# Side-chain replacements in a minibinder against a sigma factor

The target was a sigma-70 family RNA polymerase sigma factor.

Target sequence: MADPMTMSRLKAYRRNASAIEDIKAELSGKYVADSISVCTPPSYTPHSTRIDGFLPSGDTLSLLCEQARLEREQRSVEEFIKGIEDYQTRRMFVLKFIKGKTYLQIAMQVSGGRMSESGVRMKIQRYLQEK

Starting binder sequence: SLKESVKRILESIGGVEVKYIIEDEDENDNEVVVAELKVEGKPVILMVKKNKNKNLIFSYDLDGKVYYFQGKDEKDLEEDVREVIKEIKEAIAQ

Modelled complex:
Amino acid sequence: MADPMTMSRLKAYRRNASAIEDIKAELSGKYVADSISVCTPPSYTPHSTRIDGFLPSGDTLSLLCEQARLEREQRSVEEFIKGIEDYQTRRMFVLKFIKGKTYLQIAMQVSGGRMSESGVRMKIQRYLQEK
Amino acid sequence: SLKESVKRILESIGGVEVKYIIEDEDENDNEVVVAELKVEGKPVILMVKKNKNKNLIFSYDLDGKVYYFQGKDEKDLEEDVREVIKEIKEAIAQ
Repeated sequence: MADPMTMSRLKAYRRNASAIEDIKAELSGKYVADSISVCTPPSYTPHSTRIDGFLPSGDTLSLLCEQARLEREQRSVEEFIKGIEDYQTRRMFVLKFIKGKTYLQIAMQVSGGRMSESGVRMKIQRYLQEK
Repeated sequence: SLKESVKRILESIGGVEVKYIIEDEDENDNEVVVAELKVEGKPVILMVKKNKNKNLIFSYDLDGKVYYFQGKDEKDLEEDVREVIKEIKEAIAQ
């Protein structure tokens, strides 16, 4: 059973994107063989050895696991937004949470000025309450 | 809370029906309350914002236009809400 989408998770999207880029920068110059091996139980047999398959250090393992967690969260948000059937509502969510527009900018872009900043804010929050 | 105070005041005013009310923050972490109302039967969206200096700023959507009202200090919340609603009612009567 998937956790419900929340305003908090949506608002985190852009911050998480920045965190992923910071993790990638910190991993720059490190060799990583297989991210799936990083997230599996540590009780592998001792025969798993390859030059391009090094097991990462504890710090590198932690960064890779966090990156995978964040990327999973980003995909969940993106899939939620793609799943919004109403085009106008979907566009509001994209502009707000993916593009980082203000509610005023969204009101101007979506309705040509017929919907106010407060109207956009209300519509987004009502949609989340209804799920 | 600001939301509860605003709701209570609006519910005390004749001719005002509160359909839905939310709380949020703006980009500067100011408290925002938005209320979807019927005032004398007309749909109105009222916004109440309290800035960091505790000054109140109001806006309302009526007939596709947005109007702004500069409030006072948060301690004058009820007076300001009643004055904004009076202004809305006057605009509807035109």

Every structure and binding outcome described here was predicted by computation, not measured.

## Design 1: I22D

Binder residue I22, on strand 1, lay against target R121, M122 and Q125. Variant I22D had far lower predicted affinity than the starting binder, which remained the current lead. No reliable complex emerged, probably because a short, charged side chain could not substitute for a nonpolar one against methionine.

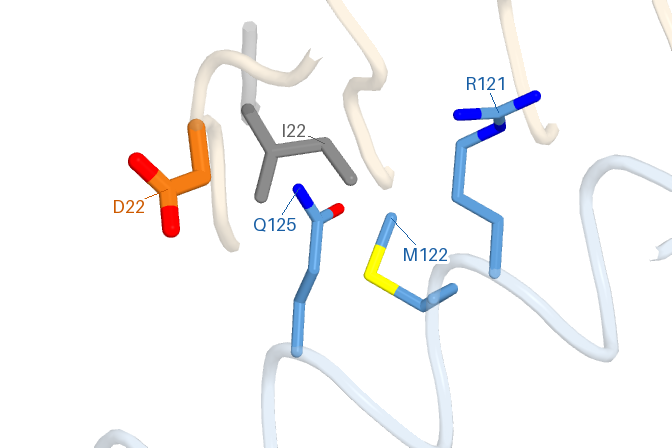
I22D beside target R121, M122 and Q125, with the old side chain gray, the new one orange and target residues blue. Only one of the repeated predictions is pictured each time, with dashes for its possible hydrogen bonds; a bond that most other predictions lack is treated as absent in the text.

## Design 2: E25D

On strand 1, binder E25 formed a salt bridge with target K11 and a backbone hydrogen bond to target R121. Shortening it to aspartate had no net effect on predicted binding, and the lead was unchanged. Both interactions persisted, suggesting that either acid could reach the lysine.

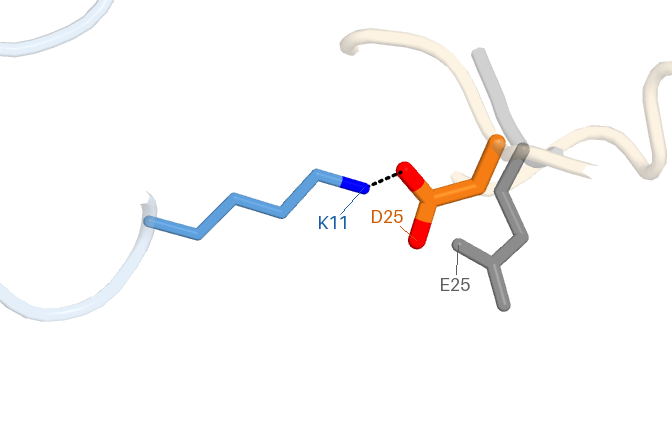
E25D beside target K11.

## Design 3: Y20E+V34Y

Binder Y20, on strand 1, touched target M122, R126 and Q129, while V34, on strand 2, met the same methionine. With Y20E+V34Y introduced, the computed verdict was severe impairment, and both were discarded. The binder could not be placed with confidence. Lost packing at position 20 or crowding at 34 may have been responsible.

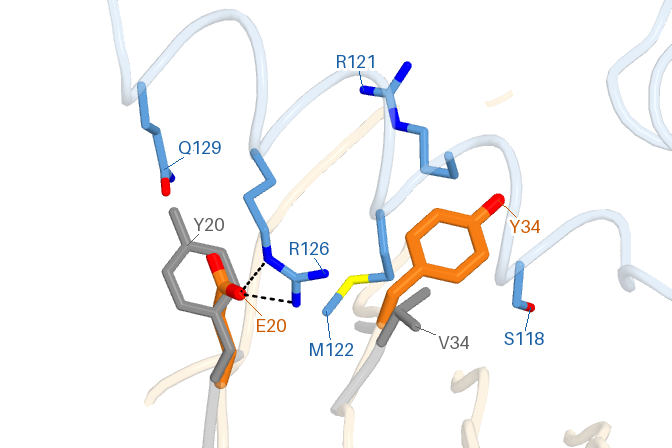
Y20E+V34Y among target S118, R121, M122, R126 and Q129.

## Design 4: D61N

Binder D61, on strand 4, was hydrogen-bonded to target S116. D61N yielded a binder predicted to grip far less firmly than the current lead, and was dropped. Its binding mode was uncertain. Asparagine is similar in size and can also form hydrogen bonds, so the negative charge probably mattered.

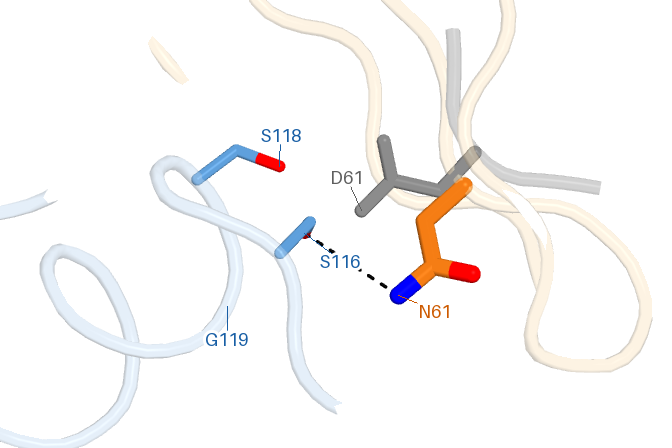
D61N near target S116, S118 and G119.

## Design 5: E23Y+D61Y

Binder E23, on strand 1, only grazed target Q125, whereas binder D61 bonded to target S116. The double tyrosine variant had far lower predicted affinity than the current lead and was rejected. No dependable arrangement was found. Given D61N, losing the aspartate may have sufficed, leaving the effect of E23Y unknown.

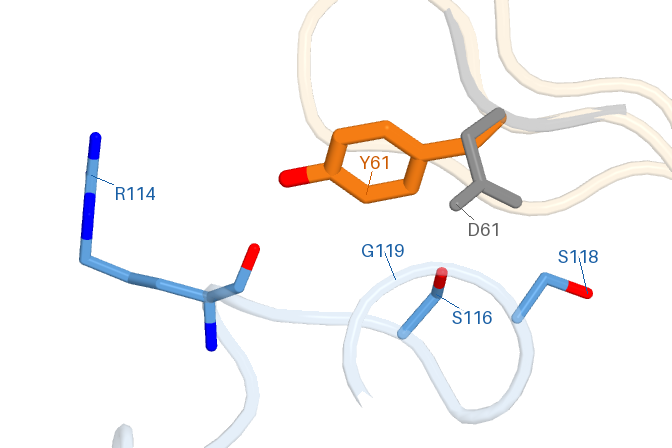
D61Y, with the variant laid onto the earlier design's pose, near target R114, S116, S118 and G119.

## Design 6: I57M

Binder I57, on strand 4, had no lasting contact with the target. Changing it to methionine left modelled binding about the same, and isoleucine stayed. M57 did not engage the target either, which likely made the exchange harmless.

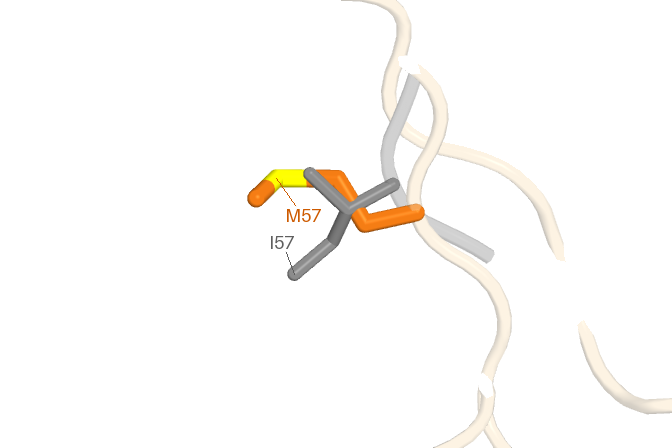
I57M, with no target residue close enough to draw.

## Design 7: I45Y+E74Y

Binder I45, on strand 3, brushed target S118 and G119; E74, in a binder loop, made no persistent contact. When both became tyrosine, the predicted verdict was improvement, and this design became the current lead.

Y45 rested on target S118, G119 and M122, while Y74 stayed out of the interface. Serine and glycine leave room on a helix surface for a broad ring, making Y45 the likelier contributor, although the replacements were not tested separately.

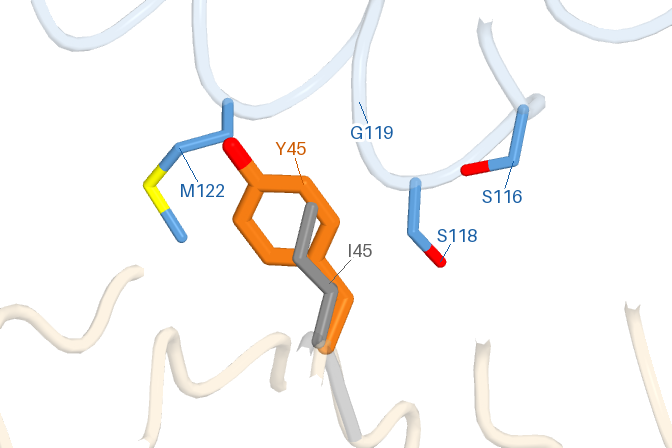
I45Y beside target S116, S118, G119 and M122.

## Design 8: L2F+E25D

Binder L2, in helix 1, had no regular target partner, while binder E25 engaged target K11 and R121. L2F+E25D yielded a binder expected to grip more firmly than the current lead, and both were carried forward.

F2 remained off the interface, and D25 preserved the glutamate's interactions. Elsewhere, binder M47 settled against target E117, and binder K49 formed a salt bridge with that glutamate while approaching the like-charged target R121. Since E25D alone had been neutral earlier, L2F or the combination may have subtly adjusted the fold.

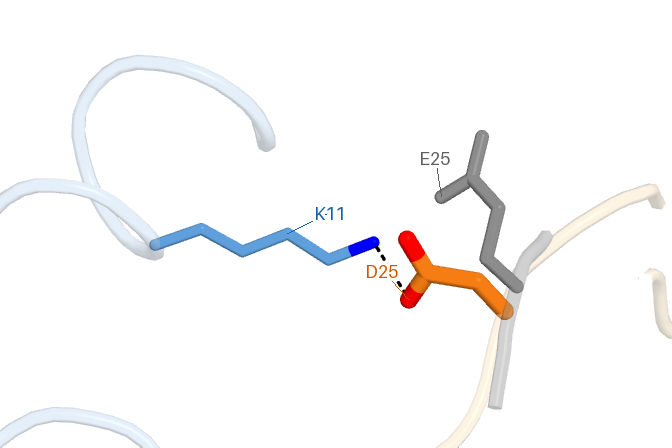
E25D beside target K11.

## Design 9: Y20E+V34I

In the current lead, binder Y20 contacted target M122 and R126, and binder V34 contacted target S118 and M122. For variant Y20E+V34I, computed affinity was far lower, and neither replacement was kept.

E20 paired with target R126 and I34 leaned on target R121, but both left M122. Binder I22 also lost its packing against target R121, as did Y45 against target G119. The new salt bridge apparently could not repay the lost packing.

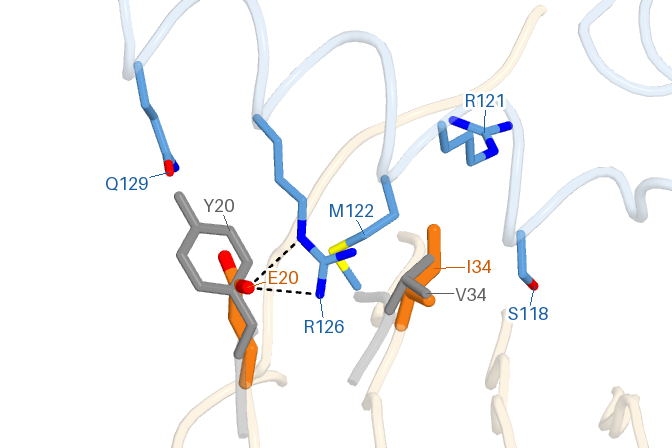
Y20E+V34I among target S118, R121, M122, R126 and Q129.

## Design 10: Y20H+A93L

The binder was changed at Y20, which covered target M122 and R126, and at A93, a helix 2 residue outside the interface. What followed from Y20H+A93L was no net effect on predicted binding, so the lead stood. H20 kept the packing and added a hydrogen bond to target Q129, while L93 found no partner. A smaller ring seemed an adequate substitute.

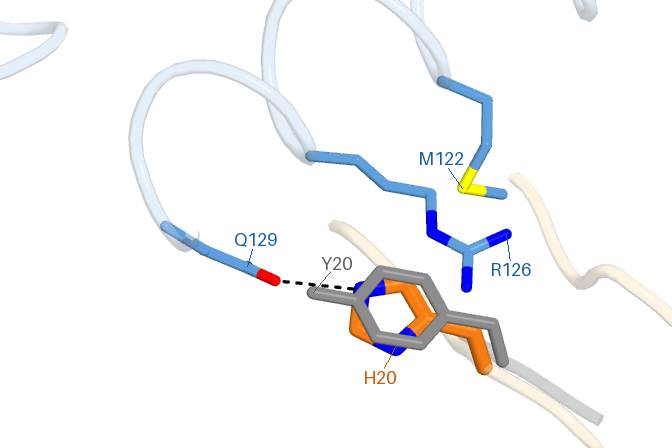
Y20H beside target M122, R126 and Q129.

## Design 11: K49G

Binder K49, on strand 3, paired with target E117 but lay near the positive target R121. With glycine introduced, the computed verdict was strong impairment, and lysine was retained. The salt bridge vanished, along with the contact between binder M47 and E117. These interactions probably outweighed any repulsion from R121, and glycine may also have loosened the strand.

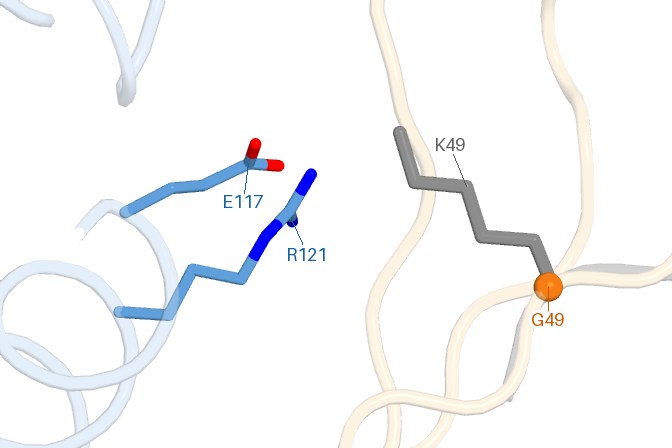
K49G near target E117 and R121.

## Design 12: Y20M

Binder Y20 still lay across target M122 and R126. Y20M yielded a binder predicted to hold the target more firmly, and it became the current lead. M20 touched the same residues, so the contacts alone did not explain the gain. Flexible methionine may have fitted this surface more closely than a rigid ring.

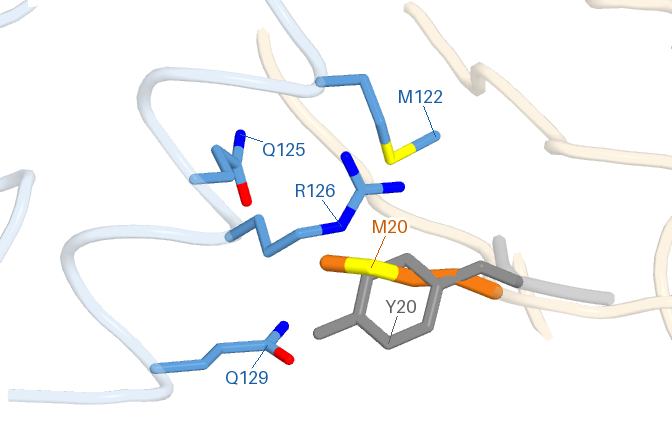
Y20M beside target M122, Q125, R126 and Q129.

## Design 13: M20D+Y45H

Binder M20 met target M122 and R126, and binder Y45 covered target S118, G119 and M122. Variant M20D+Y45H had far lower modelled affinity than the current lead and was set aside. D20 formed a salt bridge with R126, while H45 reached only S118. As in design 9, exchanging coverage of M122 for a charge pair appeared costly, though neither replacement was isolated.

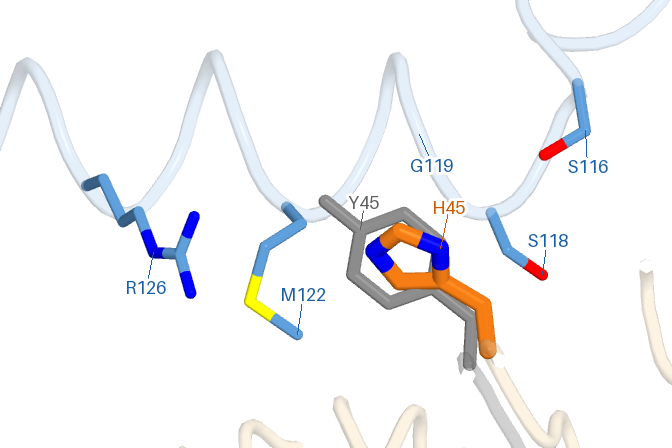
Y45H near target S116, S118, G119, M122 and R126.

## Design 14: Y45T

Here only binder Y45, the ring over target S118, G119 and M122, was changed, to threonine. A large impairment of predicted binding followed, and tyrosine stayed.

T45 scarcely reached S118. Binder E23 lost a backbone hydrogen bond to target Q125, and binder V34 parted from target S118. New packing by binder E36 on target M122 and binder M47 on S118 evidently did not compensate, suggesting that position 45 needed a large side chain.

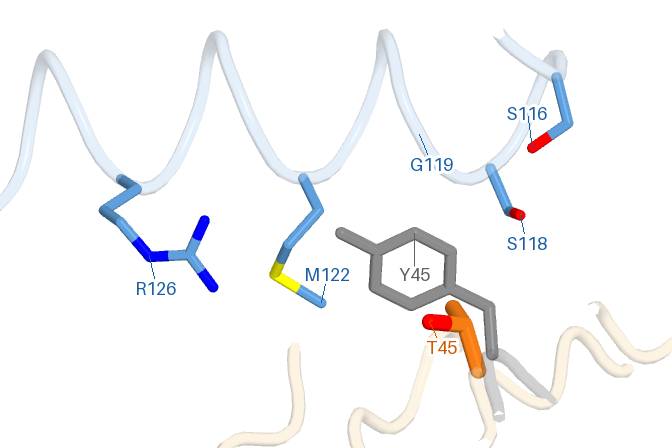
Y45T near target S116, S118, G119, M122 and R126.

## Design 15: E23P

In the current lead, the backbone of binder E23 was hydrogen-bonded to target Q125. With proline introduced, the predicted verdict was severe impairment, and the replacement was dropped. P23 merely skimmed Q125, and binder D24 lost its hydrogen bond to target Y103. Proline lacks an amide hydrogen and constrains the backbone, so it probably distorted this part of strand 1.

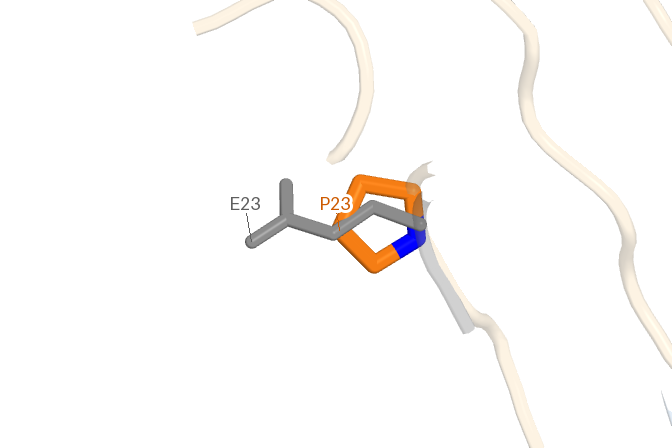
E23P, with no target residue near enough to show.

## Design 16: V66Q

Binder V66, on strand 5, made glancing contact with target S116. V66Q yielded a binder expected to grip about as firmly as the current lead, and was not adopted. Q66 had no stable contact, implying that the valine's had contributed little.

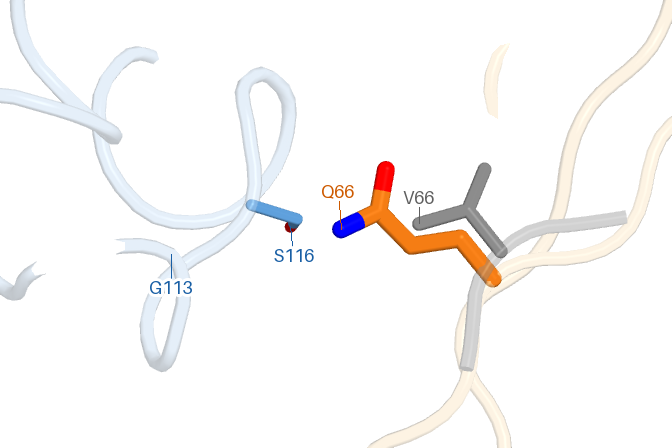
V66Q near target G113 and S116.

## Design 17: E87K

Binder E87, in helix 2, did not consistently touch the target. Variant E87K had higher predicted affinity than the current lead and succeeded it. K87 also stayed outside the interface, so the contacts offered no explanation; an effect on overall charge or helix stability was possible.

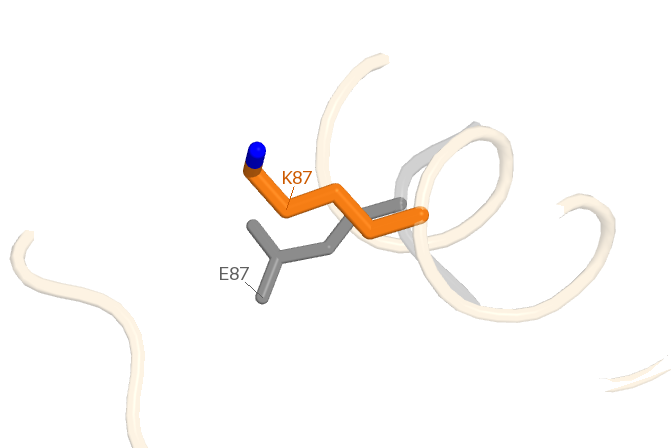
E87K, with no target residue within drawing range.

## The final binder: L2F+Y20M+E25D+I45Y+E74Y+E87K

Design 17 was the best overall, with a confidently modelled interface and far better predicted binding than the starting binder.

Final sequence: SFKESVKRILESIGGVEVKMIIEDDDENDNEVVVAELKVEGKPVYLMVKKNKNKNLIFSYDLDGKVYYFQGKDYKDLEEDVREVIKKIKEAIAQ

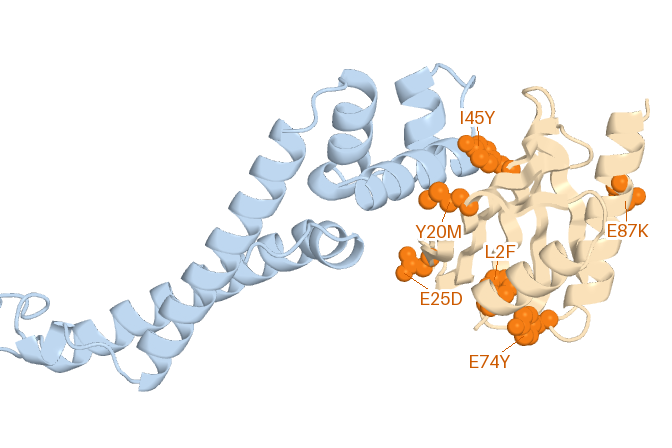
The final complex, with the target pale blue, the binder pale orange and side chains that differ from the start as orange spheres.

## What the predictions favored

The predictions favored a binder sheet that laid nonpolar side chains against the target helix around M122. This meant methionine at binder position 20, isoleucine at 22, valine at 34, and a large aromatic ring at 45 over target S118 and G119. Binder V32, never varied, rested on target R121.

Complementary polar groups surrounded this patch. Binder D24 paired with target K11 and R121, either acid at binder position 25 with K11, binder E36 with target R126, and binder K49 with target E117, which binder M47 also touched. The models also preferred aspartate at binder position 61 for target S116, and a backbone at 23 free to bond with target Q125.

The replacements to avoid, by these predictions, were an acid at 22, proline at 23, a small residue at 45, glycine at 49 and loss of the charge at 61. Acids at 20, tried only alongside other replacements, also fared badly, even when they gained a salt bridge.